Biochemist: The target is orotate phosphoribosyltransferase from Carboxydothermus hydrogenoformans: MFCMDLYKLFLEKKALLEGHFKLSSGLHSNKYFQCALLTAEPEIAEMLCETLAQKLRADKIEANLVIGPAIGGIILAYEMARALKVKAFFAEREEGQMRLRRGFTVKPDDKVIVVEDVVTTGGSTREVMDLVQSMGGEVVAVASLVDRSGGKVDFGVPFYPLLKVNVETYLPENCPLCAEGVPVVKPGSRK

The starting design is an 87-residue minibinder: GELSEEEKKEREKILRLFYKVAEKVLERIDKLRRAGIGSEGFYEEEEELYEDLEIIMQAADQQLKGGIDDFRAFMRRIKRRLNRVEQ

Computed backbone of the complex, before any changes:
């Protein structure tokens, strides 16, 4: 039996940073995600996706295909599919629109799990769900490593996040971390 | 109740700031298009813009607690512009 503090794991692997961050949009945030640092470690990715698969199996979710959006969803789709013993595809933006390329296709009898690294508003997830449905497939569940939506997402099917995280995002003009004098940093700066 | 006049002014101020943040995303889209670089060469940068749009929408909804339909419509227009093929 294992007890695991997933929040602690995210912090230890630097896939979740706590602090005062300036995002590329110019907004300020108290948290920052880099889920690629988890999926870069195959044994970690396998463990996280097996944990998700156990939740799906407990609810008797049956699927024959896993699809995630590129780039962040590629490894997750593969490891989820391994855990479920099914196939994995990834969707790519082509001229801004989510598409299945490379000969990937969804058939009308396919039952699909959509996977994401981080769900913020669910927008990209819904785009992949719409793509699956447009090809006649059925989305039976959504899974993710992180849900930062604050519980404000309803996909119309069961949703299985590993970790729910409250993220506070502010205009610089109204940022309480600025008011406290905490220095702001840009995450992932290159030198 | 209805929002006080002071509450309405504060909401309008915050909303104007969110429009300003979103206009920076428009500037980035315009810069990418003026550079004339192919869509495949912009894949990673384009994904950053989509993530920015999602975070901006979430932050606006969080701080204004809804009532942002005009801003949502504006953000959809930005997204459609991001989706357009280079002319």
């Amino acid at each position: 039996m294992f007890c695991m503090d997933l929040y602690k794991l995210f912090l230890e692997k630097k896939a979740l940073l706590e602090g005062h961050f300036k995002l590329s949009s110019g907004l300020h945030s108290n948290k920052y995600f880099q889920c690629a640092l988890l999926t870069a470690e195959p044994e970690i990715a396998e463990m996280l996706c097996e944990t998700l698969a156990q939740k799906l199996r407990a609810d008797k979710i049956e699927a024959n295909l896993v699809i995630g959006p590129a780039i962040g969803g590629i490894i997750l789709a593969y490891e989820m599919a391994r855990a479920l013993k099914v196939k994995a595809f990834f969707a790519e933006r082509e001229e801004g629109q989510m598409r299945l390329r490379r000969g990937f296709t969804v058939k009308p009898d396919d039952k699909v799990i959509v996977v994401e690294d981080v769900v913020t508003t669910g927008g990209s997830t819904r785009e992949v769900m719409d793509l699956v449905q447009s090809m006649g497939g059925e989305v039976v569940a959504v899974a993710s490593l992180v849900d930062r939506s604050g519980g404000k997402v309803d996909f119309g099917v069961p949703f299985y996040p590993l970790l729910k995280v409250n993220v506070e995002t502010y205009l610089p003009e109204n940022c309480p971390l600025c008011a406290e004098g905490v220095p702001v940093v840009k995450p992932g700066s290159r030198k | 109740g209805e929002l006080s006049e002071e509450e309405k002014k504060e909401r309008e101020k915050i909303l104007r700031l969110f429009y300003k943040v979103a206009e920076k995303v428009l500037e980035r889209i315009d810069k990418l298009r003026r550079a004339g670089i192919g869509s495949e060469g912009f894949y990673e940068e384009e994904e950053e813009l989509y993530e920015d749009l999602e975070i901006i929408m979430q932050a606006a909804d969080q701080q204004l607690k809804g009532g942002i339909d005009d801003f949502r419509a504006f953000m959809r227009r930005i997204k459609r512009r991001l989706n357009r093929v280079e002319q």

Structural biologist: All the structures and binding effects we discuss are computed predictions, not experimental measurements.

Biochemist: With that design as our reference, do the binder substitutions F74Y and N83D leave binding intact?

Structural biologist: Yes, predicted binding is essentially untouched, so the reference stays. Position 74 in helix 3 has no stable target contact either way. Asn83 only grazes the target's Gly96 and Gln97, while Asp83 makes a backbone hydrogen bond to Gln97 but approaches the target's similarly charged Glu127. Those effects may cancel.

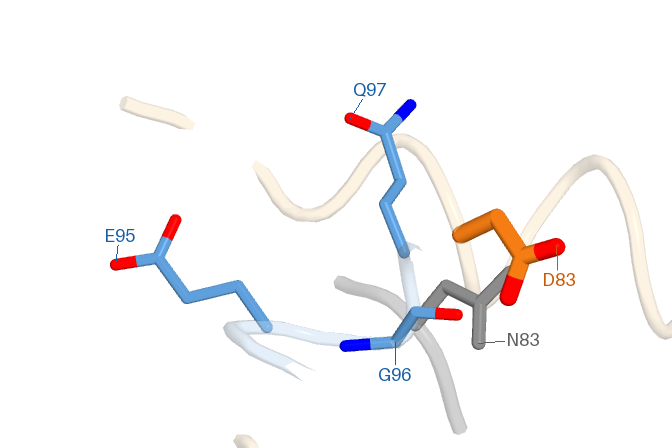
N83D near target Glu95, Gly96 and Gln97, with the old side chain gray, the new one orange and target residues blue. Only one of the repeated predictions is pictured each time, with dashes for its possible hydrogen bonds; a bond that most other predictions lack is treated as absent in the text.

Biochemist: If we introduce Y50R, should we expect the binder to improve?

Structural biologist: Yes, improvement is expected, and this becomes the reference. In helix 2, both tyrosine and arginine rest against the target's Arg93. The new pairing brings positive charges together, so it doesn't explain the gain. The benefit may lie elsewhere: binder Val25 now meets target Ser25, and binder Glu51 hydrogen-bonds to target Thr120.

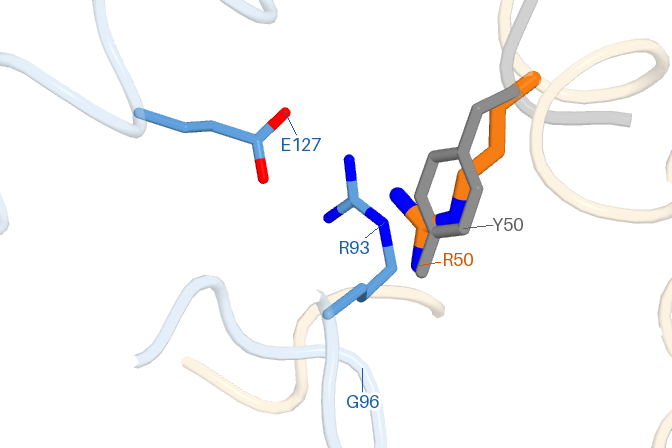
Y50R with target Arg93, Gly96 and Glu127.

Biochemist: Assess whether I56M with V85I damages binding.

Structural biologist: It does; predicted binding suffers badly. Ile56 in helix 2 sits against the target's Ser25 and Leu27, which methionine only brushes, and loop position 85 loses a faint contact with target Gln97. Binder Tyr43 and Glu51 also let go of target Arg93 and Thr120, respectively. Looser packing at 56 is a plausible cause, though the substitutions aren't separated.

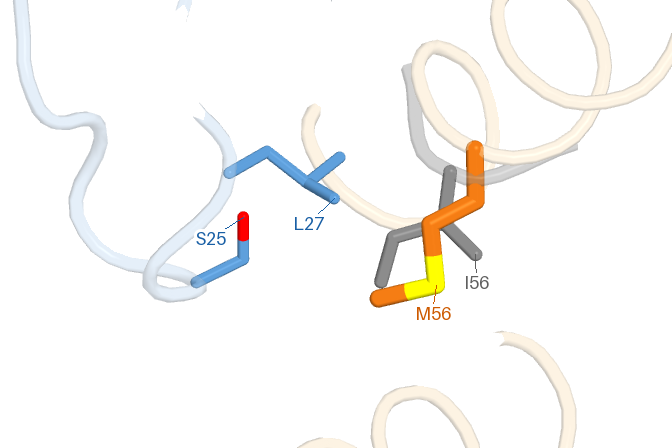
I56M beside target Ser25 and Leu27.

Biochemist: Would E10N and E51D make the binder better?

Structural biologist: Probably not; it looks far worse, with no reliable bound structure predicted. In the reference, Glu10 in helix 1 skims target Asn174, and Glu51 in helix 2 hydrogen-bonds to target Thr120. The shorter aspartate might not reach, but either substitution could be responsible.

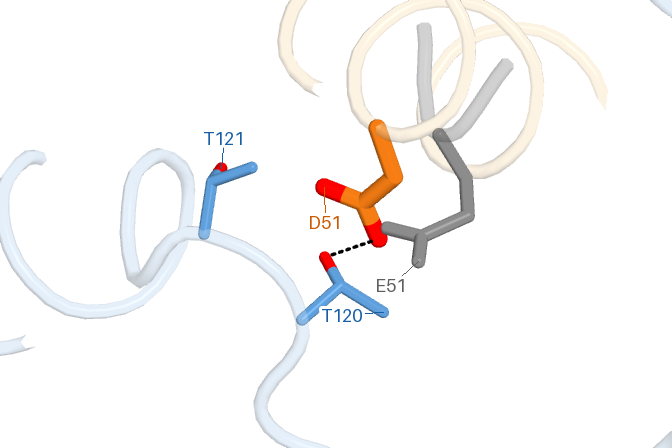
E51D beside target Thr120 and Thr121.

Biochemist: Does D52Y leave binding intact?

Structural biologist: No, it severely impairs predicted binding, and the binder can't be placed with confidence. Asp52 in helix 2 hydrogen-bonds to the target's Ser24 and the backbone of its Ser25. A bulky ring probably can't fit where that short polar group meets the loop.

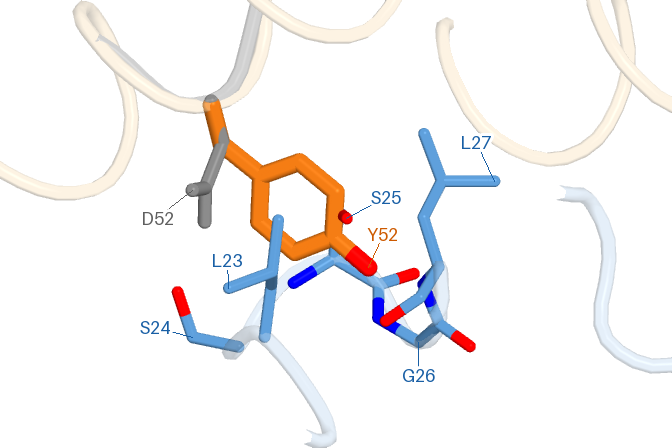
D52Y overlaid on the reference pose, with target Leu23 through Leu27.

Biochemist: Should we expect an improvement from A59V?

Structural biologist: No, expect a decline. Both side chains in helix 2 touch target Thr169, but with valine the binder's Glu54 and Gln58 lose their packing against target Thr120. The extra bulk may nudge the helix in this design.

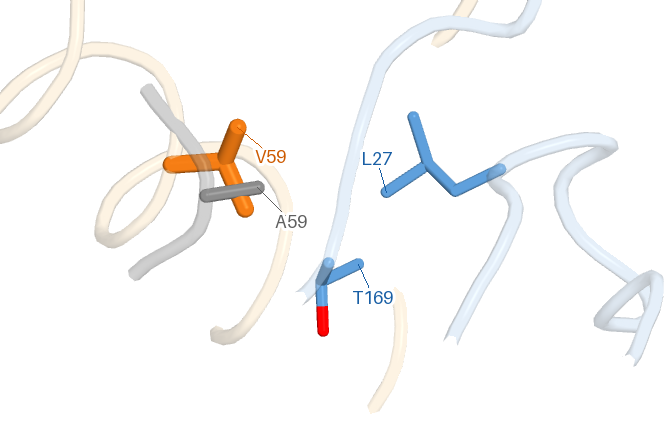
A59V with target Leu27 and Thr169.

Biochemist: Tell me whether E46A with A59G damages binding.

Structural biologist: It does; modelled binding suffers greatly, and no dependable pose emerges. In the reference, Glu46 in helix 2 hardly reaches target Arg93, while Ala59 rests on target Thr169. Glycine removes that methyl group and tends to destabilize helices, although E46A may contribute too.

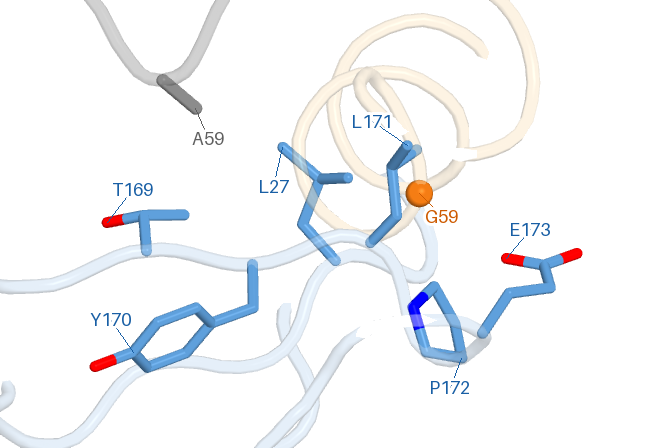
A59G overlaid on the reference pose, with target Leu27 and Thr169 through Glu173.

Biochemist: Would E51Y and R84E make a better binder?

Structural biologist: Probably not; the prediction is much worse. Tyr51 trades the hydrogen bond to target Thr120 for glancing contacts with Thr120 and Arg148. Position 84 in helix 3 loses its light touch on target Glu95 and Gln97. The pose shifts, and binder Leu17, Arg28 and Gln58 lose contacts too. Losing Glu51's bond may matter, but that isn't isolated.

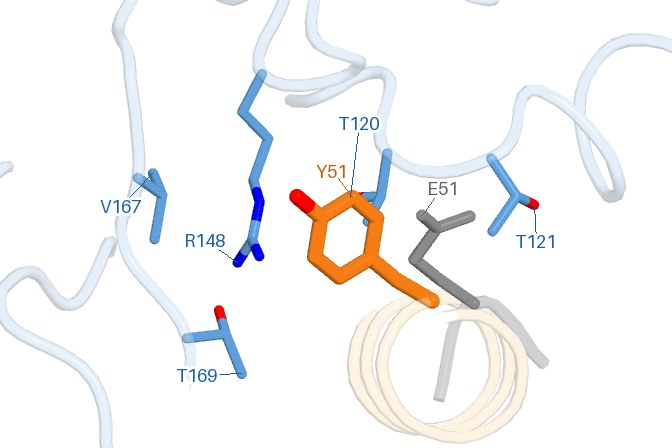
E51Y near target Thr120 and Arg148, with the old binder overlaid on the new pose.

Biochemist: Does binding stay intact with Q62E and G66E?

Structural biologist: No, it is predicted to be strongly impaired. Gln62 in helix 2 hydrogen-bonds to the backbone of target Thr169, whereas glutamate only skims target Lys152 and Val167. Loop position 66 makes no lasting contact either way. Glutamate lacks the amide's hydrogen-bond donor, which may explain part of the pair's cost.

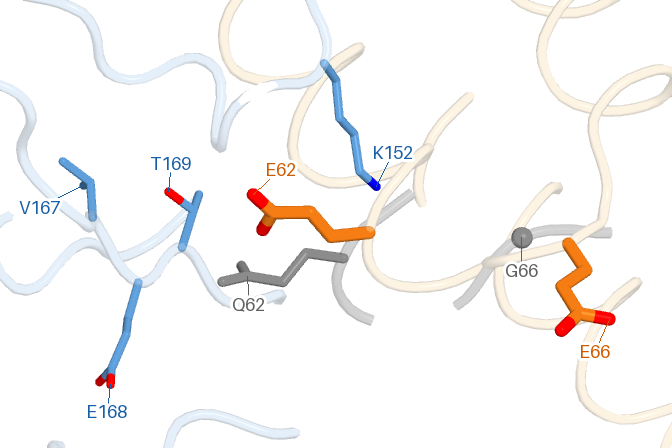
Q62E and G66E with target Lys152, Val167, Glu168 and Thr169.

Biochemist: If we introduce I56F, should the binder improve?

Structural biologist: No, expect a steep decline, with no trustworthy placement on the target. Ile56 fits against the target's Ser25 and Leu27. Together with the methionine variant, this suggests a spot suited to a compact, branched side chain, where being hydrophobic isn't enough.

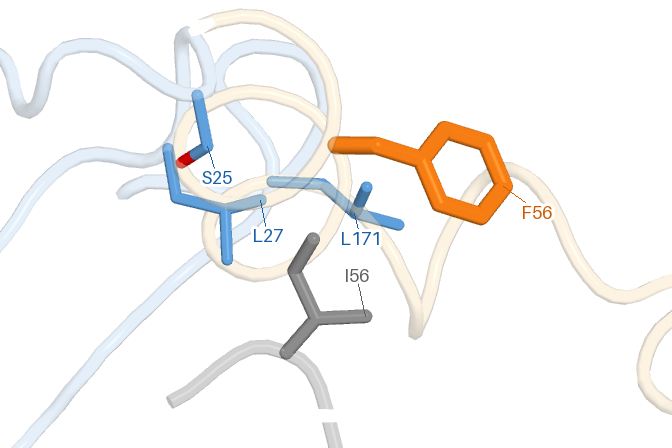
I56F overlaid on the reference pose, with target Ser25, Leu27 and Leu171.

Biochemist: Assess whether V21T with D61Q harms binding.

Structural biologist: It does; predicted binding falls sharply. Val21 in helix 1 nestles against target Ser25 and Leu27, which the more polar threonine only grazes. In helix 2, Gln61 loses the salt bridge Asp61 makes with target Lys152. Either loss could account for the result.

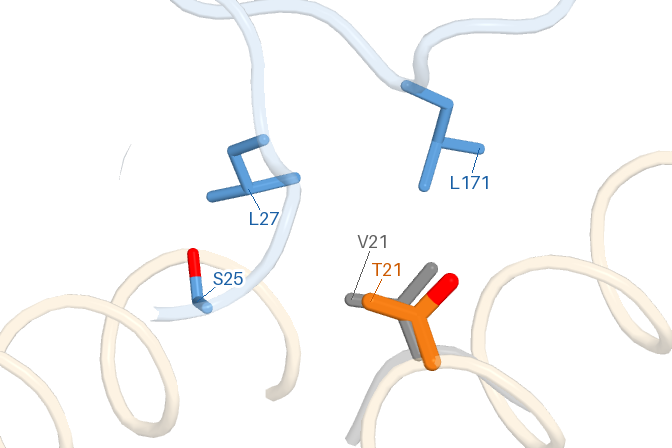
V21T with target Ser25, Leu27 and Leu171.

Biochemist: Would I14K and L26K make the binder better?

Structural biologist: Probably, yes; predicted binding improves, and this becomes the reference, with Y50R retained. Both sit in helix 1. Ile14 scarcely reaches target Leu171 and Asn174, while Lys14 lies against Leu171, presumably using its long hydrocarbon stem. Position 26 has no stable target contact either way. Binder Glu48 and Asp52 gain packing against target Ser24, though binder Val21 and Val25 lose theirs against target Ser25. Neither lysine can take sole credit.

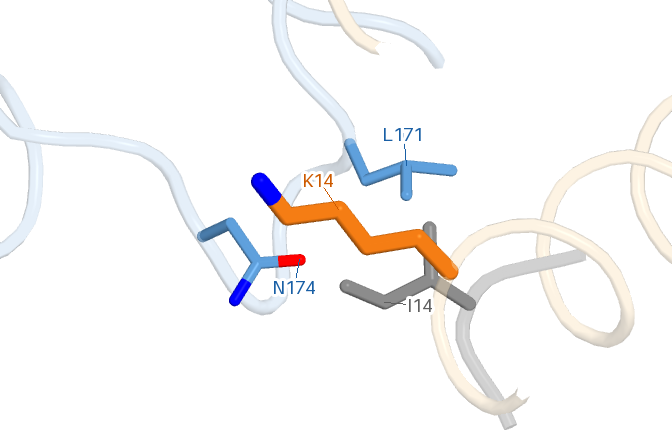
I14K beside target Leu171 and Asn174.

Biochemist: On this reference, does D52Y leave binding intact?

Structural biologist: No, predicted binding is again severely impaired, without a convincing pose. Asp52 both touches and hydrogen-bonds to target Ser24 and Ser25 here, so tyrosine probably meets the same shortage of room.

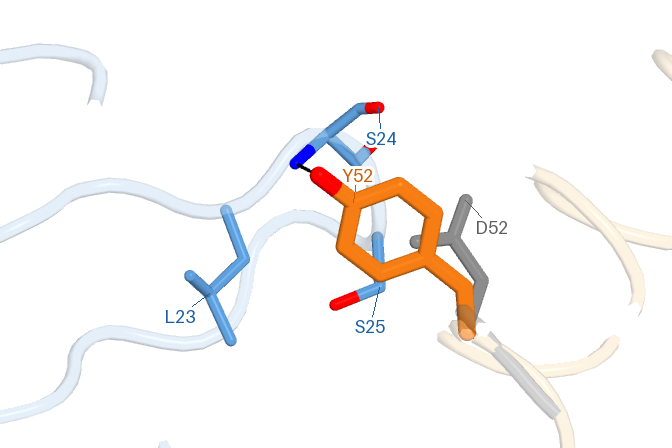
D52Y with target Leu23, Ser24 and Ser25.

Biochemist: Should we expect F18L to improve the binder?

Structural biologist: No, expect a large decline. Both residues in helix 1 contact target Leu171, while binder Asn83 loses its packing against target Gly96. The aromatic ring may cover Leu171 more fully, but the contacts don't explain so large a drop.

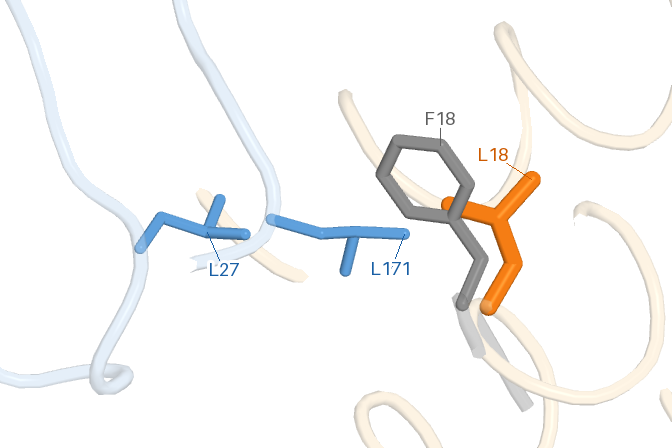
F18L with target Leu27 and Leu171.

Biochemist: Assess whether A59V damages binding on the current reference.

Structural biologist: It doesn't; predicted binding is stable, and the reference keeps alanine. Valine retains the contact with target Thr169 and adds target Leu27. Binder Glu54 loses packing, but it and Gln58 find new hydrogen bonds to the target's backbone. Given the earlier decline, tolerance for valine seems to depend on the surrounding design.

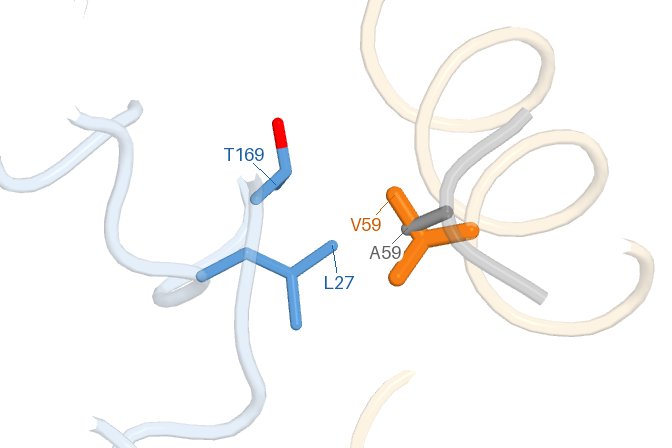
A59V beside target Leu27 and Thr169.

Biochemist: Would D52N make the binder better?

Structural biologist: Probably not; predicted binding looks unchanged, so aspartate stays. Asparagine keeps the hydrogen bond to target Ser24 and the packing against Ser25, though not the bond to Ser25's backbone. Binder Glu48 adds a bond to Ser24. Size and polarity appear to matter more than charge at 52.

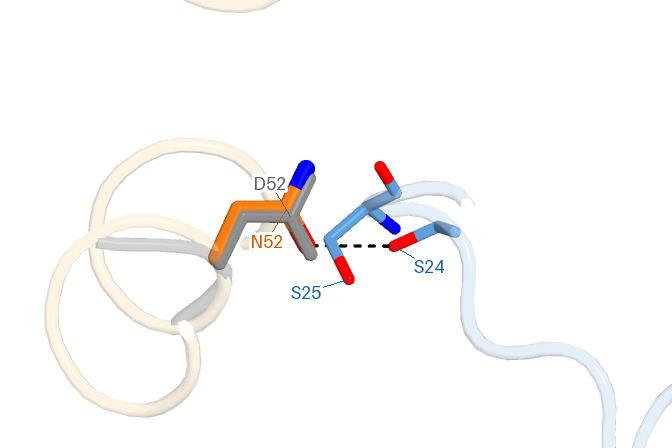
D52N with target Ser24 and Ser25.

Biochemist: Do R28L and I55M leave binding intact?

Structural biologist: No, computed binding is heavily impaired, and the bound arrangement is uncertain. Arg28 in helix 1 hydrogen-bonds to the backbone of target Ser24, which a leucine side chain cannot do. Ile55 in helix 2 leans on target Leu23, where flexible methionine may fit less well. Either could be the cause.

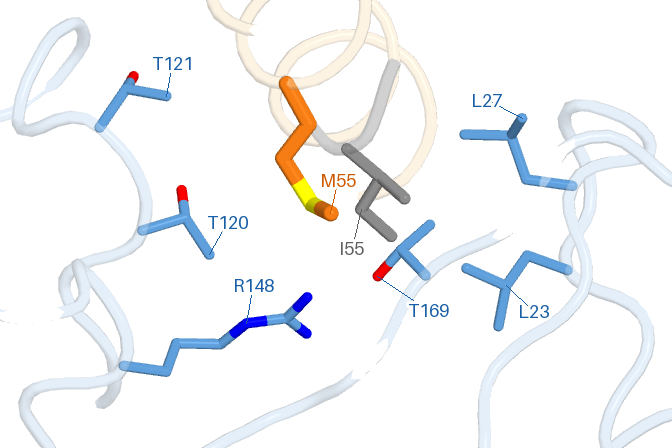
I55M with target Leu23, Leu27, Thr120 and Arg148.

Biochemist: If we introduce K79N, should we expect an improvement?

Structural biologist: No, expect no meaningful change, and the reference stands. Lys79 in helix 3 forms a salt bridge with target Glu127, while asparagine makes no persistent contact. That bridge seems dispensable, perhaps because water competes for both charges.

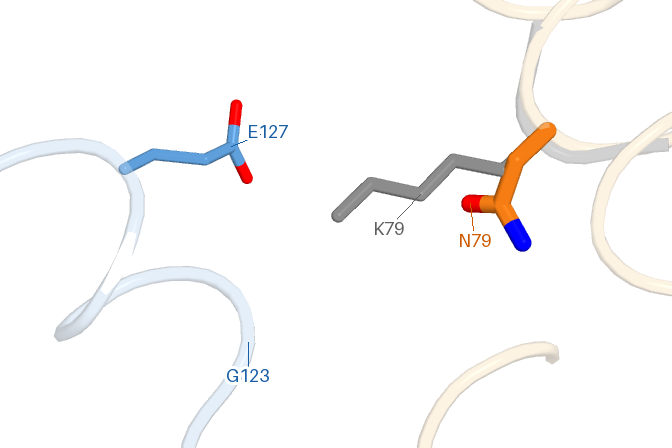
K79N with target Gly123 and Glu127.

Biochemist: Which design is best overall?

Structural biologist: The one carrying I14K, L26K and Y50R, which is predicted to bind far better than the start, with a confidently modelled interface: GELSEEEKKEREKKLRLFYKVAEKVKERIDKLRRAGIGSEGFYEEEEELREDLEIIMQAADQQLKGGIDDFRAFMRRIKRRLNRVEQ

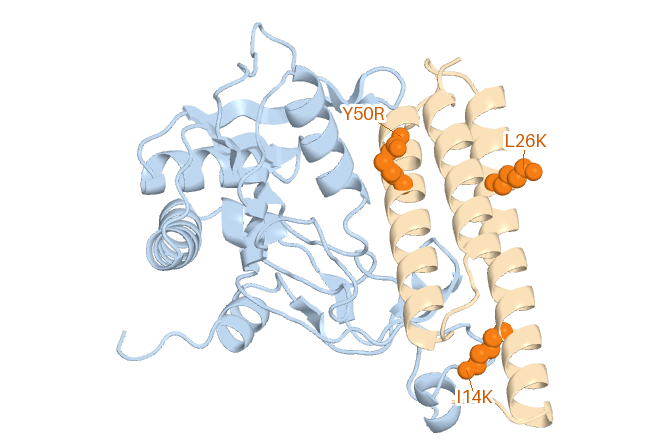
The final complex, with the target pale blue, the binder pale orange and side chains that differ from the start as orange spheres.

Biochemist: What does this target want from a binder?

Structural biologist: The predictions favor close-fitting nonpolar side chains against the target's Leu23, Ser25, Leu27 and Leu171: aromatic Phe18 and branched Val21, Ile55 and Ile56 on the binder. Single substitutions support 18 and 56, while the evidence for 21 and 55 comes from pairs. Alanine is the safest choice at 59, facing target Thr169.

They also favor a short polar residue at binder position 52, aspartate or asparagine, against target Ser24 and Ser25. The binder's Arg28, Glu54, Gln58, Gln62 and Gln63 supply hydrogen bonds to the target's backbone, though none is varied alone. Arg50 and the pair Lys14 and Lys26 are worth keeping.

The predictions argue against tyrosine at 52, phenylalanine at 56 and leucine at 18. Less directly, they disfavor methionine at 55 or 56, glycine at 59, glutamate at 62, and replacing Val21, Arg28, Glu51 or Asp61.